The residue to watch at this site is a histidine on a target loop: five different residues of the starting binder packed on it or hydrogen-bonded to it. The target is a putative methyltransferase from *Sandaracinus amylolyticus*, and the binder is a nanobody, a single antibody domain that grips with three loops (CDR1 to CDR3). Nobody measured binding here; both the structures and the effects below came out of a structure prediction model.

Target sequence: MAKPRARDPEETPPFERVQALVKRIPRGRVATYGQLSRMIDGRLTPVGVGWAIRAASDAIPWQRVVGAKGRISTEREHPGLQREMLESEGVRFDDEGRVDLERHGWEPSVR

Starting nanobody: QVQLVESGGGLVQPGRSLRLSCAASGYNLGTKSVAWYRQAPGKQRELVASILSSGTTNYADSVKGRFTISRDNGKNTVYLQMNSLKPEDTAVYYCNVGLSLYWGQGTQVTVSS

In silico complex, binder last:
């Protein structure tokens, strides 16, 4: 007798899980690649999180994901884009070009 | 792989206007984040303007008030209206979607008296 099986969120492909999390980051807030990796229990490394985000970058708020200590990670190939998008959301940058994570860090609700 | 085609460039006198077009074939631009960049000889590529999937627009300081980015979903095209052109606007202009690593040939804009 086959049992009905509810979908297990942990069976969702890791790329889709990251992309869903990125959609939840509020305007004016940021998360780090490492933070997102930890939120999916390390199923992707921070680098893998970056690939998941790039794969959907045409349709998700990818600009809200930054590197360690608030470093902008897209300047090599897309200069200025991430910073301009974040500044339009009210995000402040320090003199070294980093986002202030104490001010703008995303703290998702528990649940 | 998304393929975008830039057009509408040309040689114009300072103070004149041009409208650049960014068109896609086989790919719907209607809800995508699209940006215009430019690159002058010997210089690095720089952001000019962007239009987000939400419709929010952003502009480089050097073009604010002169350039307008817009979208026409009926024509599957993103435009850059460039008014009050200056010699320093001379560059090859490129459009790009999201964080795509594929760049078209661009369209040359030359502003010279």
């Amino acid at each position: 007798m086959a049992k009905p099986r509810a979908r297990d969120p942990e069976e969702t492909p890791p790329f889709e899980r990251v992309q869903a999390l990125v959609k939840r980051i509020p305007r004016g807030r940021v998360a780090t690649y490492g933070q997102l990796s930890r939120m999916i229990d390390g199923r992707l490394t921070p680098v893998g999180v970056g690939w998941a985000i790039r794969a959907a970058s045409d349709a998700i708020p990818w600009q809200r994901v930054v590197g360690a200590k608030g470093r902008i990670s897209t300047e090599r190939e897309h200069p200025g884009l991430q910073r301009e998008m974040l500044e339009s959301e009210g995000v402040r940058f320090d003199d070294e070009g980093r986002v202030d994570l104490e001010r703008h860090g995303w703290e998702p609700s528990v649940r | 792989q998304v393929q975008l085609v830039e057009s509408g460039g040309g040689l114009v006198q300072p103070g004149r206007s041009l409208r650049l077009s960014c068109a896609a074939s086989g790919y719907n631009l209607g809800t995508k984040s699209v940006a215009w960049y430019r690159q002058a000889p010997g210089k690095q590529r720089e952001l000019v303007a962007s239009i987000l999937s939400s419709g929010t627009t952003n502009y480089a300081d050097s073009v604010k008030g002169r350039f307008t980015i817009s979208r026409d979903n009926g024509k599957n095209t993103v435009y850059l209206q460039m008014n009050s052109l200056k010699p320093e606007d001379t560059a090859v202009y490129y459009c790009n979607v999201g964080l795509s690593l594929y760049w078209g040939q661009g369209t040359q804009v030359t502003v010279s008296s």

Numbering runs straight along each chain as shown, so it won't match the usual antibody schemes. The histidine is H78. Around it on the target sat loop residues S57, D58, W62, T74, E77, P79 and G80, plus a helical side made of R54, L81, E84, M85 and S88. In the starting model, the binder's L99 (CDR3) packed against R54, S57, W62, T74 and H78, while its K32 (CDR1) paired its positive charge with D58. Every step below was compared with the best design so far, which at first was the starting nanobody.

The first step made two swaps in CDR3, G98→A and L101→F. Benchmarked against the best design so far, the double variant was predicted to rank lower for binding, by a plain margin, so it was not kept. The binder's G98 had only grazed the target, whereas A98 rested on S57 and D58. L101 had sat against E77, and F101 moved over to W51 and R54. Meanwhile Y27 lost its hydrogen bond to D58, K32 lost its salt bridge there, and L47 let go of L81. Losing those polar ties to D58 may have outweighed the new packing, but the pair can't be untangled.

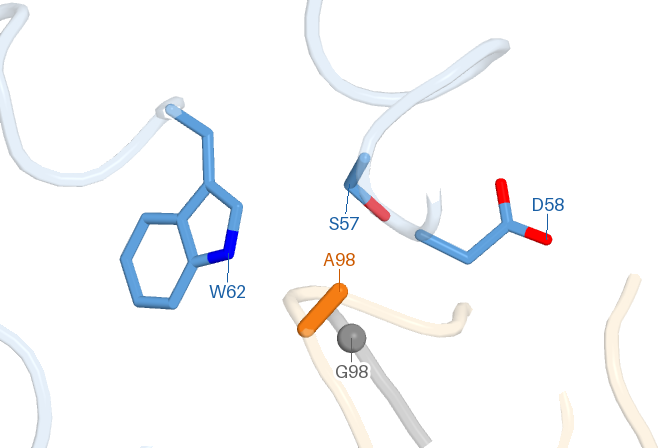
Close-up of G98→A, with the old side chain in gray, the new one in orange and target residues S57, D58 and W62 in blue. Each close-up shows one of several predicted models, with close polar atoms joined by dashes; the text follows the consensus of the predictions, so the two can differ.

Next came a single swap at the same glycine, G98→Q. What happened to predicted binding with G98→Q was that it went down, and by a lot; the best design so far stayed put. Glycine has no side chain, and here it lay lightly against S57, D58, H78 and L81. The model could not place the glutamine with any confidence. A likely reason is size: a long side chain had to go where there had been none.

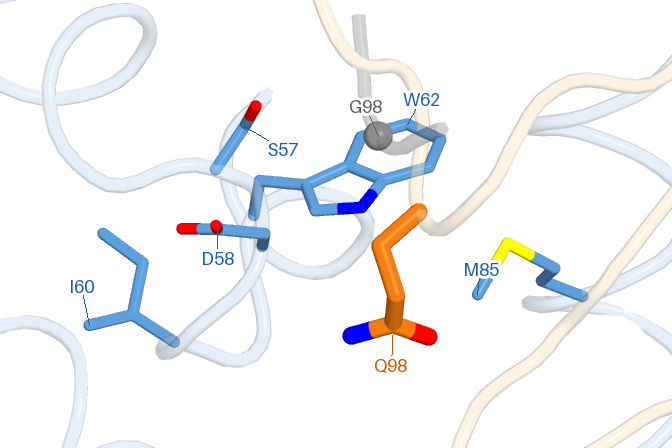
Close-up of G98→Q, with target residues S57, D58, I60, W62 and M85 drawn.

The following step paired G98→N with L99→E. As far as predicted binding to the target went, the combination was strongly detrimental, and it was dropped. L99 had been the busiest CDR3 residue, with its side chain packed among R54, S57, W62, T74 and H78 and its backbone hydrogen-bonded to R54 and S57. Neither new residue got a trustworthy position. Glutamate might have liked R54's positive charge, but a charged group is a poor stand-in for leucine's greasy contact with W62, which may be part of the trouble.

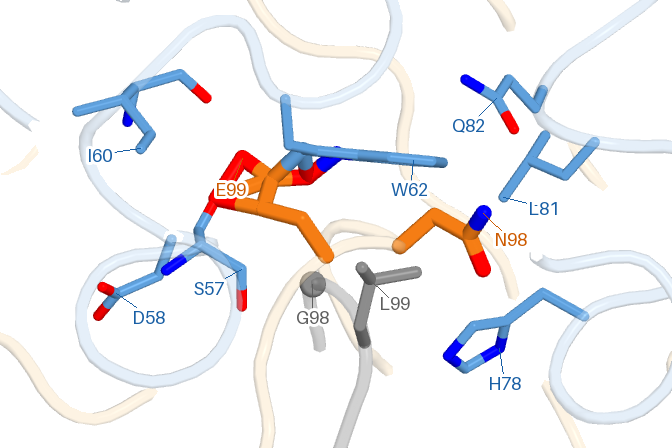
Close-up of L99→E and G98→N, with target residues S57, D58, I60, W62, H78, L81 and Q82 drawn.

L101→Y was tested alone. It appeared to have essentially no effect on predicted binding to the target, and the best design so far was left unchanged. On paper the contacts looked richer: L101 had packed only on E77, while Y101 packed on W51, R54 and E77 and hydrogen-bonded to R54. Elsewhere in the binder, Y37 reached P79, R45 formed a salt bridge with E77, and W103 hydrogen-bonded to E77. The contacts don't explain why all that bought nothing.

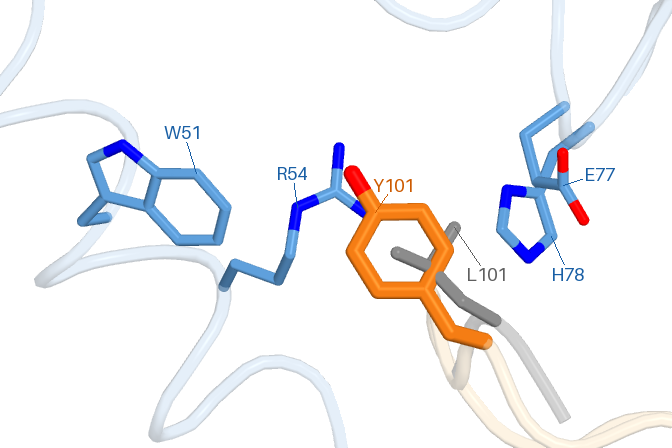
Close-up of L101→Y, with target residues W51, R54, E77 and H78 drawn.

Then K32→Y in CDR1 and L99→I in CDR3 were swapped together. With this pair, the binder was predicted to bind the target much less tightly, so neither swap was carried forward. K32 had packed on D58 and formed a salt bridge with it; tyrosine has no positive charge to offer that aspartate, which could account for some of the loss. Both new side chains were left without a reliable placement, and the step can't say how much each one cost.

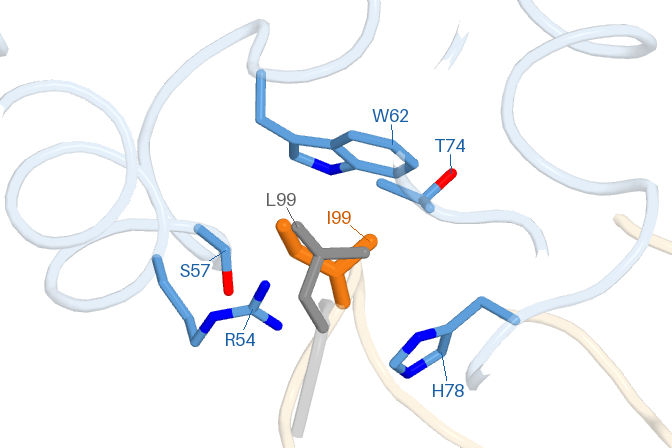
Close-up of L99→I, with target residues R54, S57, W62, T74 and H78 drawn.

N96→H put a histidine near the target's own. With the best design so far as the baseline, N96→H was predicted to lower affinity for the target, plainly though not drastically, and it was rejected. The CDR3 asparagine had hydrogen-bonded to H78, and the model had no dependable position for its replacement. Histidine can hydrogen-bond too, so its bulkier ring may be what fitted badly.

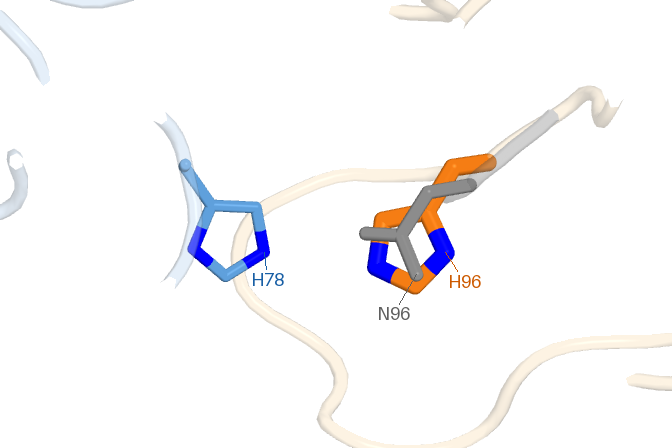
Close-up of N96→H, with target residue H78 drawn.

Another pair followed, K32→E and L99→W. Benchmarked against the best design so far, this variant was predicted to rank far lower for binding, and it was discarded. The new E32 would have faced D58 with a negative charge against a negative charge, a probable source of repulsion where there had been attraction. W99 was also much larger than the leucine it replaced. The model was unsure of both side chains, and the damage can't be divided between them.

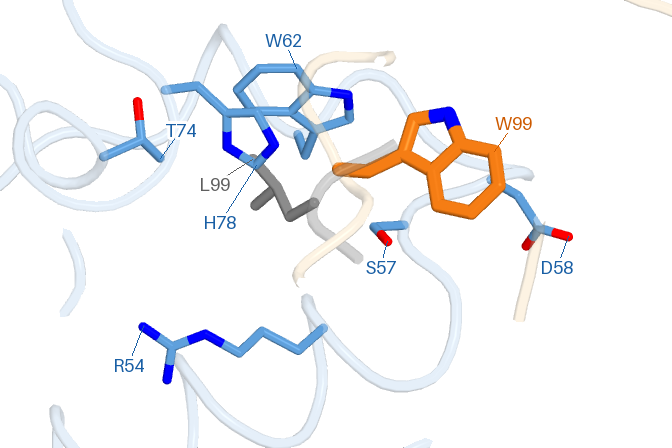
Close-up of L99→W, with target residues R54, S57, D58, W62, T74 and H78 drawn.

L99→F tested that leucine position on its own. What happened to predicted binding was a steep drop, so L99 stayed. Phenylalanine is just as greasy as leucine, and an aromatic ring beside W62 and H78 sounds attractive. Yet the model lost its confident view of the contacts with R54, S57, W62, T74 and H78. The inference is that the space was sized for leucine, and a bigger, flat ring didn't suit it.

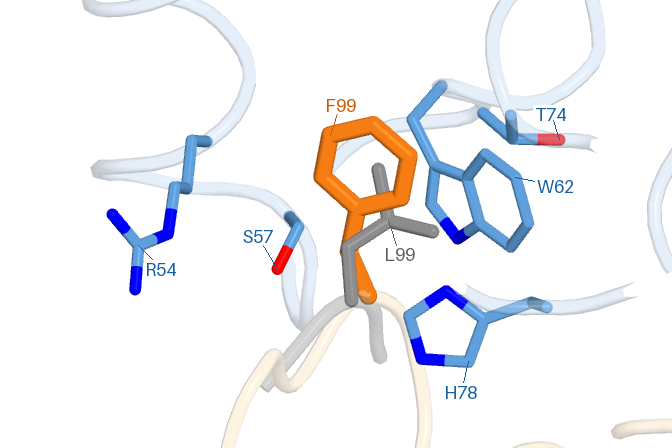
Close-up of L99→F, with target residues R54, S57, W62, T74 and H78 drawn.

The same leucine was swapped again, L99→R. As far as predicted binding went, this was severely detrimental, and the best design so far remained in place. Arginine is long and positively charged, and the target already had a positive charge here in R54. Repulsion between the two, on top of the lost greasy packing, is a reasonable guess. No confident position emerged for the new side chain.

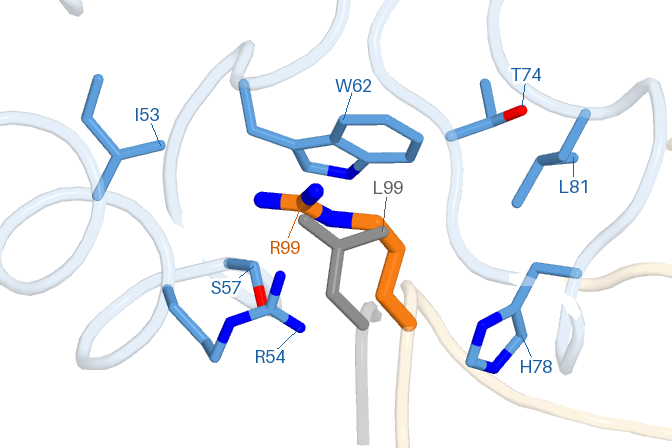
Close-up of L99→R, with target residues I53, R54, S57, W62, T74, H78 and L81 drawn.

G98→V and L99→T were then made together. The pair appeared to impair predicted binding to the target badly, and it went no further. Threonine is smaller and more polar than leucine, so it probably had less to offer W62, while valine added bulk at a glycine. Neither was placed reliably, and the two effects couldn't be separated.

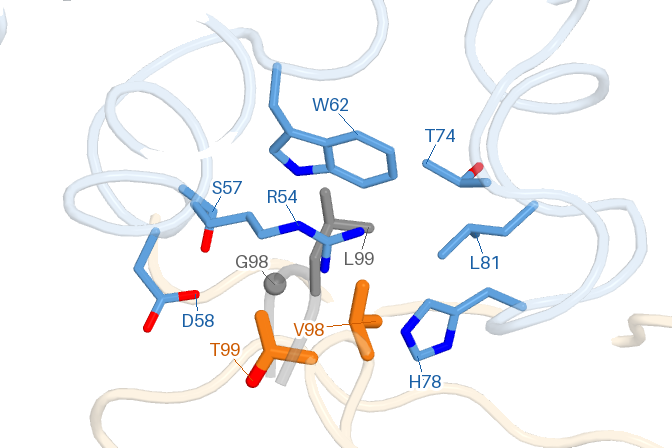
Close-up of L99→T and G98→V, with target residues R54, S57, D58, W62, T74, H78 and L81 drawn.

N96→Q returned to the asparagine facing H78. With this swap, the binder was predicted to bind the target less tightly, by a plain margin, and N96 was retained. Glutamine carries the same amide group on a chain one carbon longer. Even so, the hydrogen bond to H78 disappeared and no lasting target contact took its place, which suggests that the length mattered as well as the chemistry.

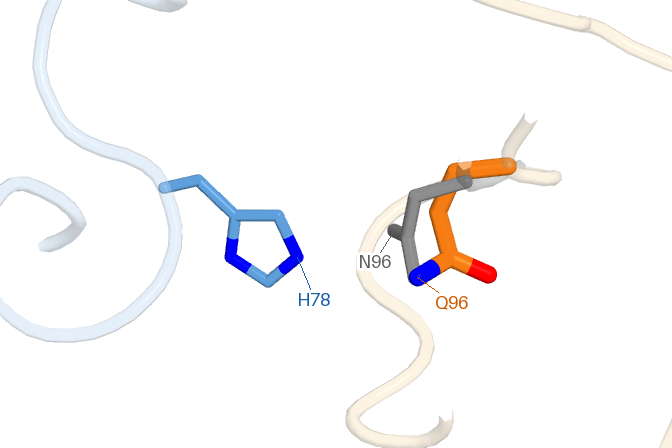
Close-up of N96→Q, with target residue H78 drawn.

The next swap was in CDR2, N58→L. With the best design so far as the baseline, N58→L was predicted to raise affinity for the target, so it was kept and became the new best. N58 had hydrogen-bonded to S88 on the target's helical side. L58 gave that up and packed on E84 and M85 instead. Greasy leucine against greasy methionine is a natural match, and probably worth more than the single polar contact.

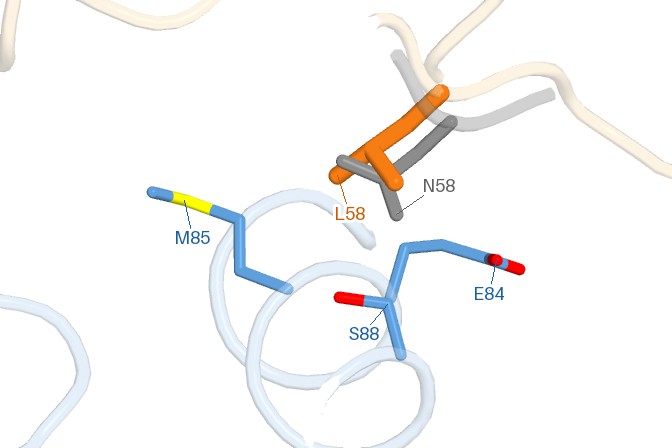
Close-up of N58→L, with target residues E84, M85 and S88 drawn.

On top of that design came S50→T in CDR2 and S100→N in CDR3. Benchmarked against the best design so far, the double variant was predicted to rank higher for binding, and both swaps were carried forward. S50 had only skimmed L81, while T50 packed on it, perhaps thanks to its extra methyl group. N100 kept the backbone hydrogen bond to H78 that S100 had made. L58 now also packed on S88, but N96 lost its hydrogen bond to H78. Credit can't be assigned to either swap alone.

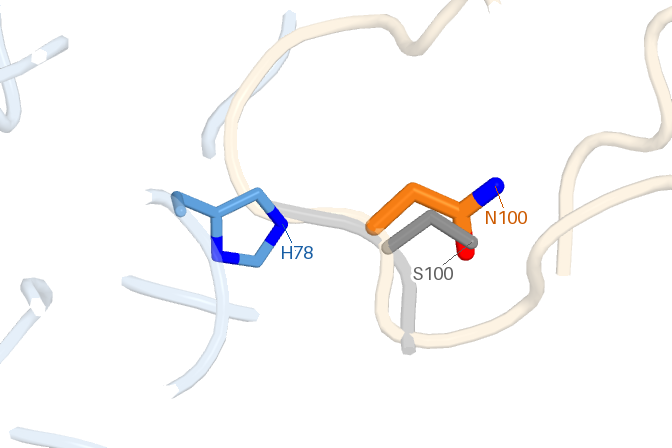
Close-up of S100→N, with target residue H78 drawn.

N28→T in CDR1 and T50→I in CDR2 came next. What happened to predicted binding with this pair was that it went up again, making a new best design so far. Residue 28 had no steady contact with the target before or after. Position 50 packed on L81 both times, but isoleucine is greasier than threonine and may have suited that leucine better. The swaps weren't tested apart, so that remains a guess.

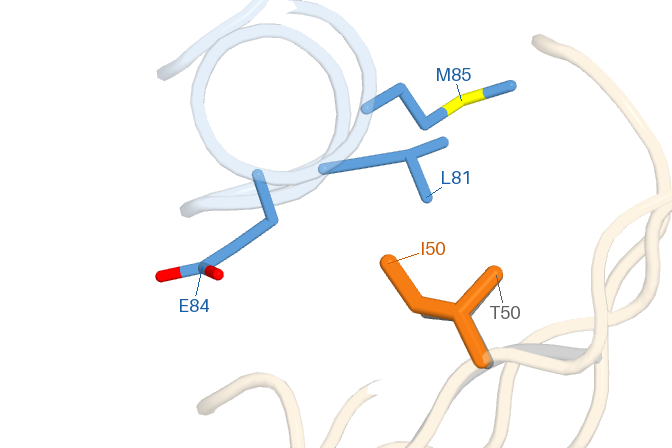
Close-up of T50→I, with target residues L81, E84 and M85 drawn.

L99→I and N100→S were then tried on this improved background. As far as predicted binding went, the pair was detrimental, and neither swap was kept. I99 held its backbone hydrogen bond to R54 but lost the one to S57, and its packing on R54 and T74 went too. S100 kept the backbone bond to H78, and N96 regained its own bond to that histidine. The thinner contacts at 99 may explain the decline, though N100→S could have contributed.

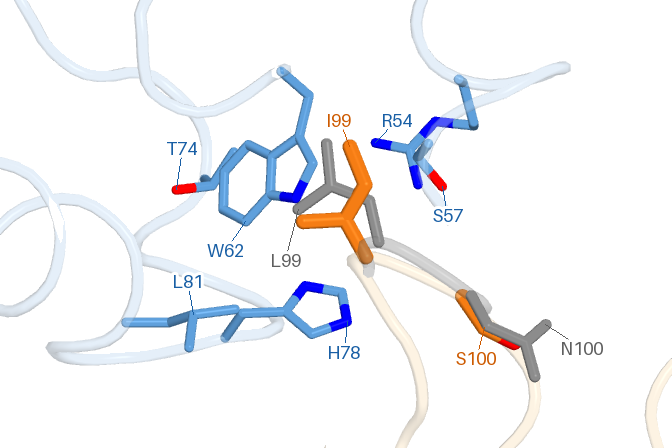
Close-up of L99→I and N100→S, with target residues R54, S57, W62, T74, H78 and L81 drawn.

G98→S joined L99→I in the following step. The combination appeared to impair predicted binding to the target heavily, so the best design so far stood. S98 looked busy, with side-chain hydrogen bonds to W62 and to the backbone of S57, plus packing on D58. But I99 lost both backbone hydrogen bonds, to R54 and S57, along with its packing on T74. The new polar contacts evidently didn't make up for whatever was lost.

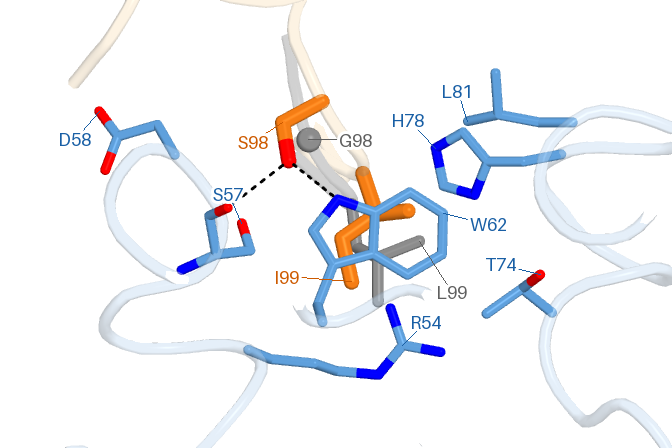
Close-up of L99→I and G98→S, with target residues R54, S57, D58, W62, T74, H78 and L81 drawn.

L99→I was also made by itself. With it, the binder was predicted to bind the target less tightly, a plain loss, and the leucine stayed. Here the listed contacts didn't change at all: the same packing on R54, S57, W62, T74 and H78, and the same two backbone hydrogen bonds. So the contacts don't explain the result. Isoleucine is the same size as leucine but branches differently, and fit too fine for a contact list to show may be the reason.

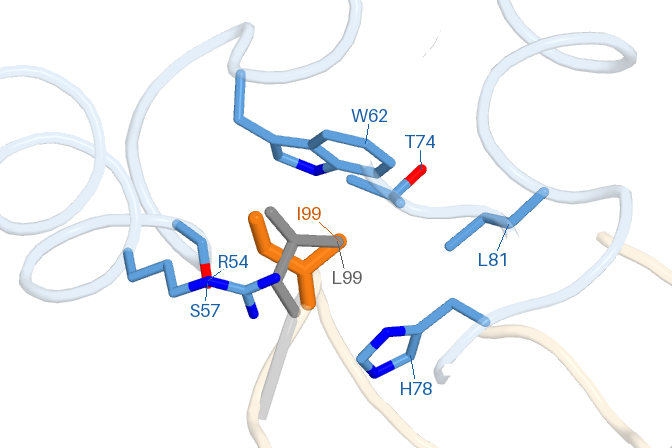
Close-up of L99→I, with target residues R54, S57, W62, T74, H78 and L81 drawn.

G98→S was likewise made alone. With the best design so far as the baseline, it was predicted to lower affinity for the target, again plainly, and G98 was retained. The serine packed on S57 and D58, but neighboring L99 lost its backbone hydrogen bond to S57. Adding even a small side chain may have disturbed the better-placed leucine next door.

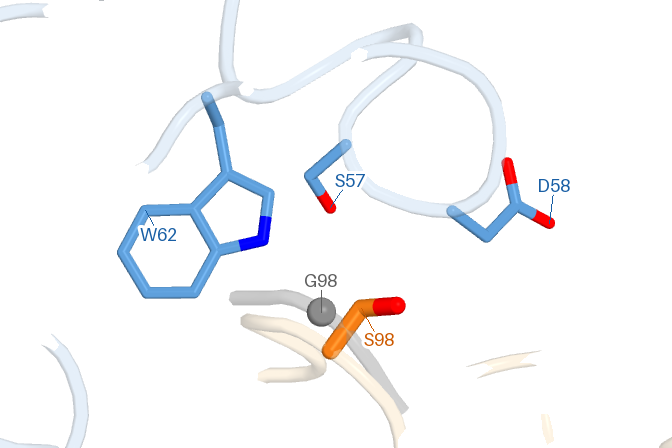
Close-up of G98→S, with target residues S57, D58 and W62 drawn.

That left the design with N28→T, S50→I (by way of threonine), N58→L and S100→N as the overall best, predicted to bind far better than the starting nanobody.

Final nanobody: QVQLVESGGGLVQPGRSLRLSCAASGYTLGTKSVAWYRQAPGKQRELVAIILSSGTTLYADSVKGRFTISRDNGKNTVYLQMNSLKPEDTAVYYCNVGLNLYWGQGTQVTVSS

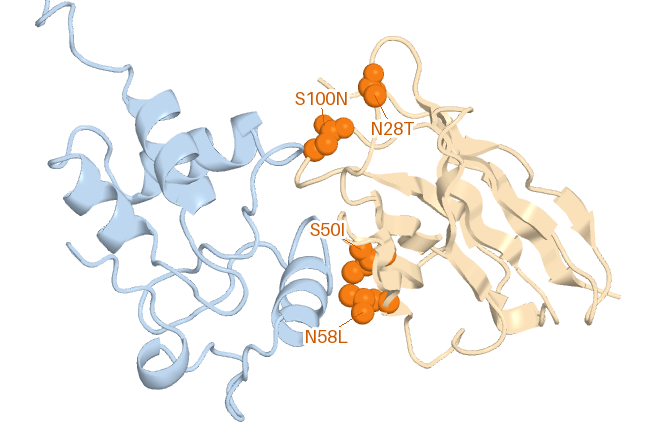
The whole final complex, with the target in pale blue, the binder in pale orange and the side chains that differ from the start as orange spheres.

So what does this target seem to want? Above all, the predictions favor leucine at binder position 99, set among R54, S57, W62, T74 and H78. Phenylalanine, arginine and isoleucine each lost on their own, and glutamate, tryptophan and threonine lost in pairs. Next to it, keep glycine at 98: glutamine and serine lost alone, and alanine, asparagine and valine lost in company, even where new contacts appeared.

On the helical side, the predictions favor greasy side chains from CDR2. Leucine at 58, near M85 and S88, has the clearest support because it was tested alone. Isoleucine at 50, against L81, is promising, but its gains came with other swaps. The same caution covers asparagine at 100, whose backbone bonds to H78, and threonine at 28, which touches nothing steadily.

Asparagine at 96 beat histidine and glutamine in the predictions, although its bond to H78 was absent from the final model, so the bond itself may not be essential. Lysine at 32 makes sense beside D58, but it was only ever changed along with L99. Position 101 looks more forgiving, since tyrosine matched leucine there. The main things to avoid are bulk or charge at 99, any side chain at 98, and the assumption that every added contact will improve predicted binding.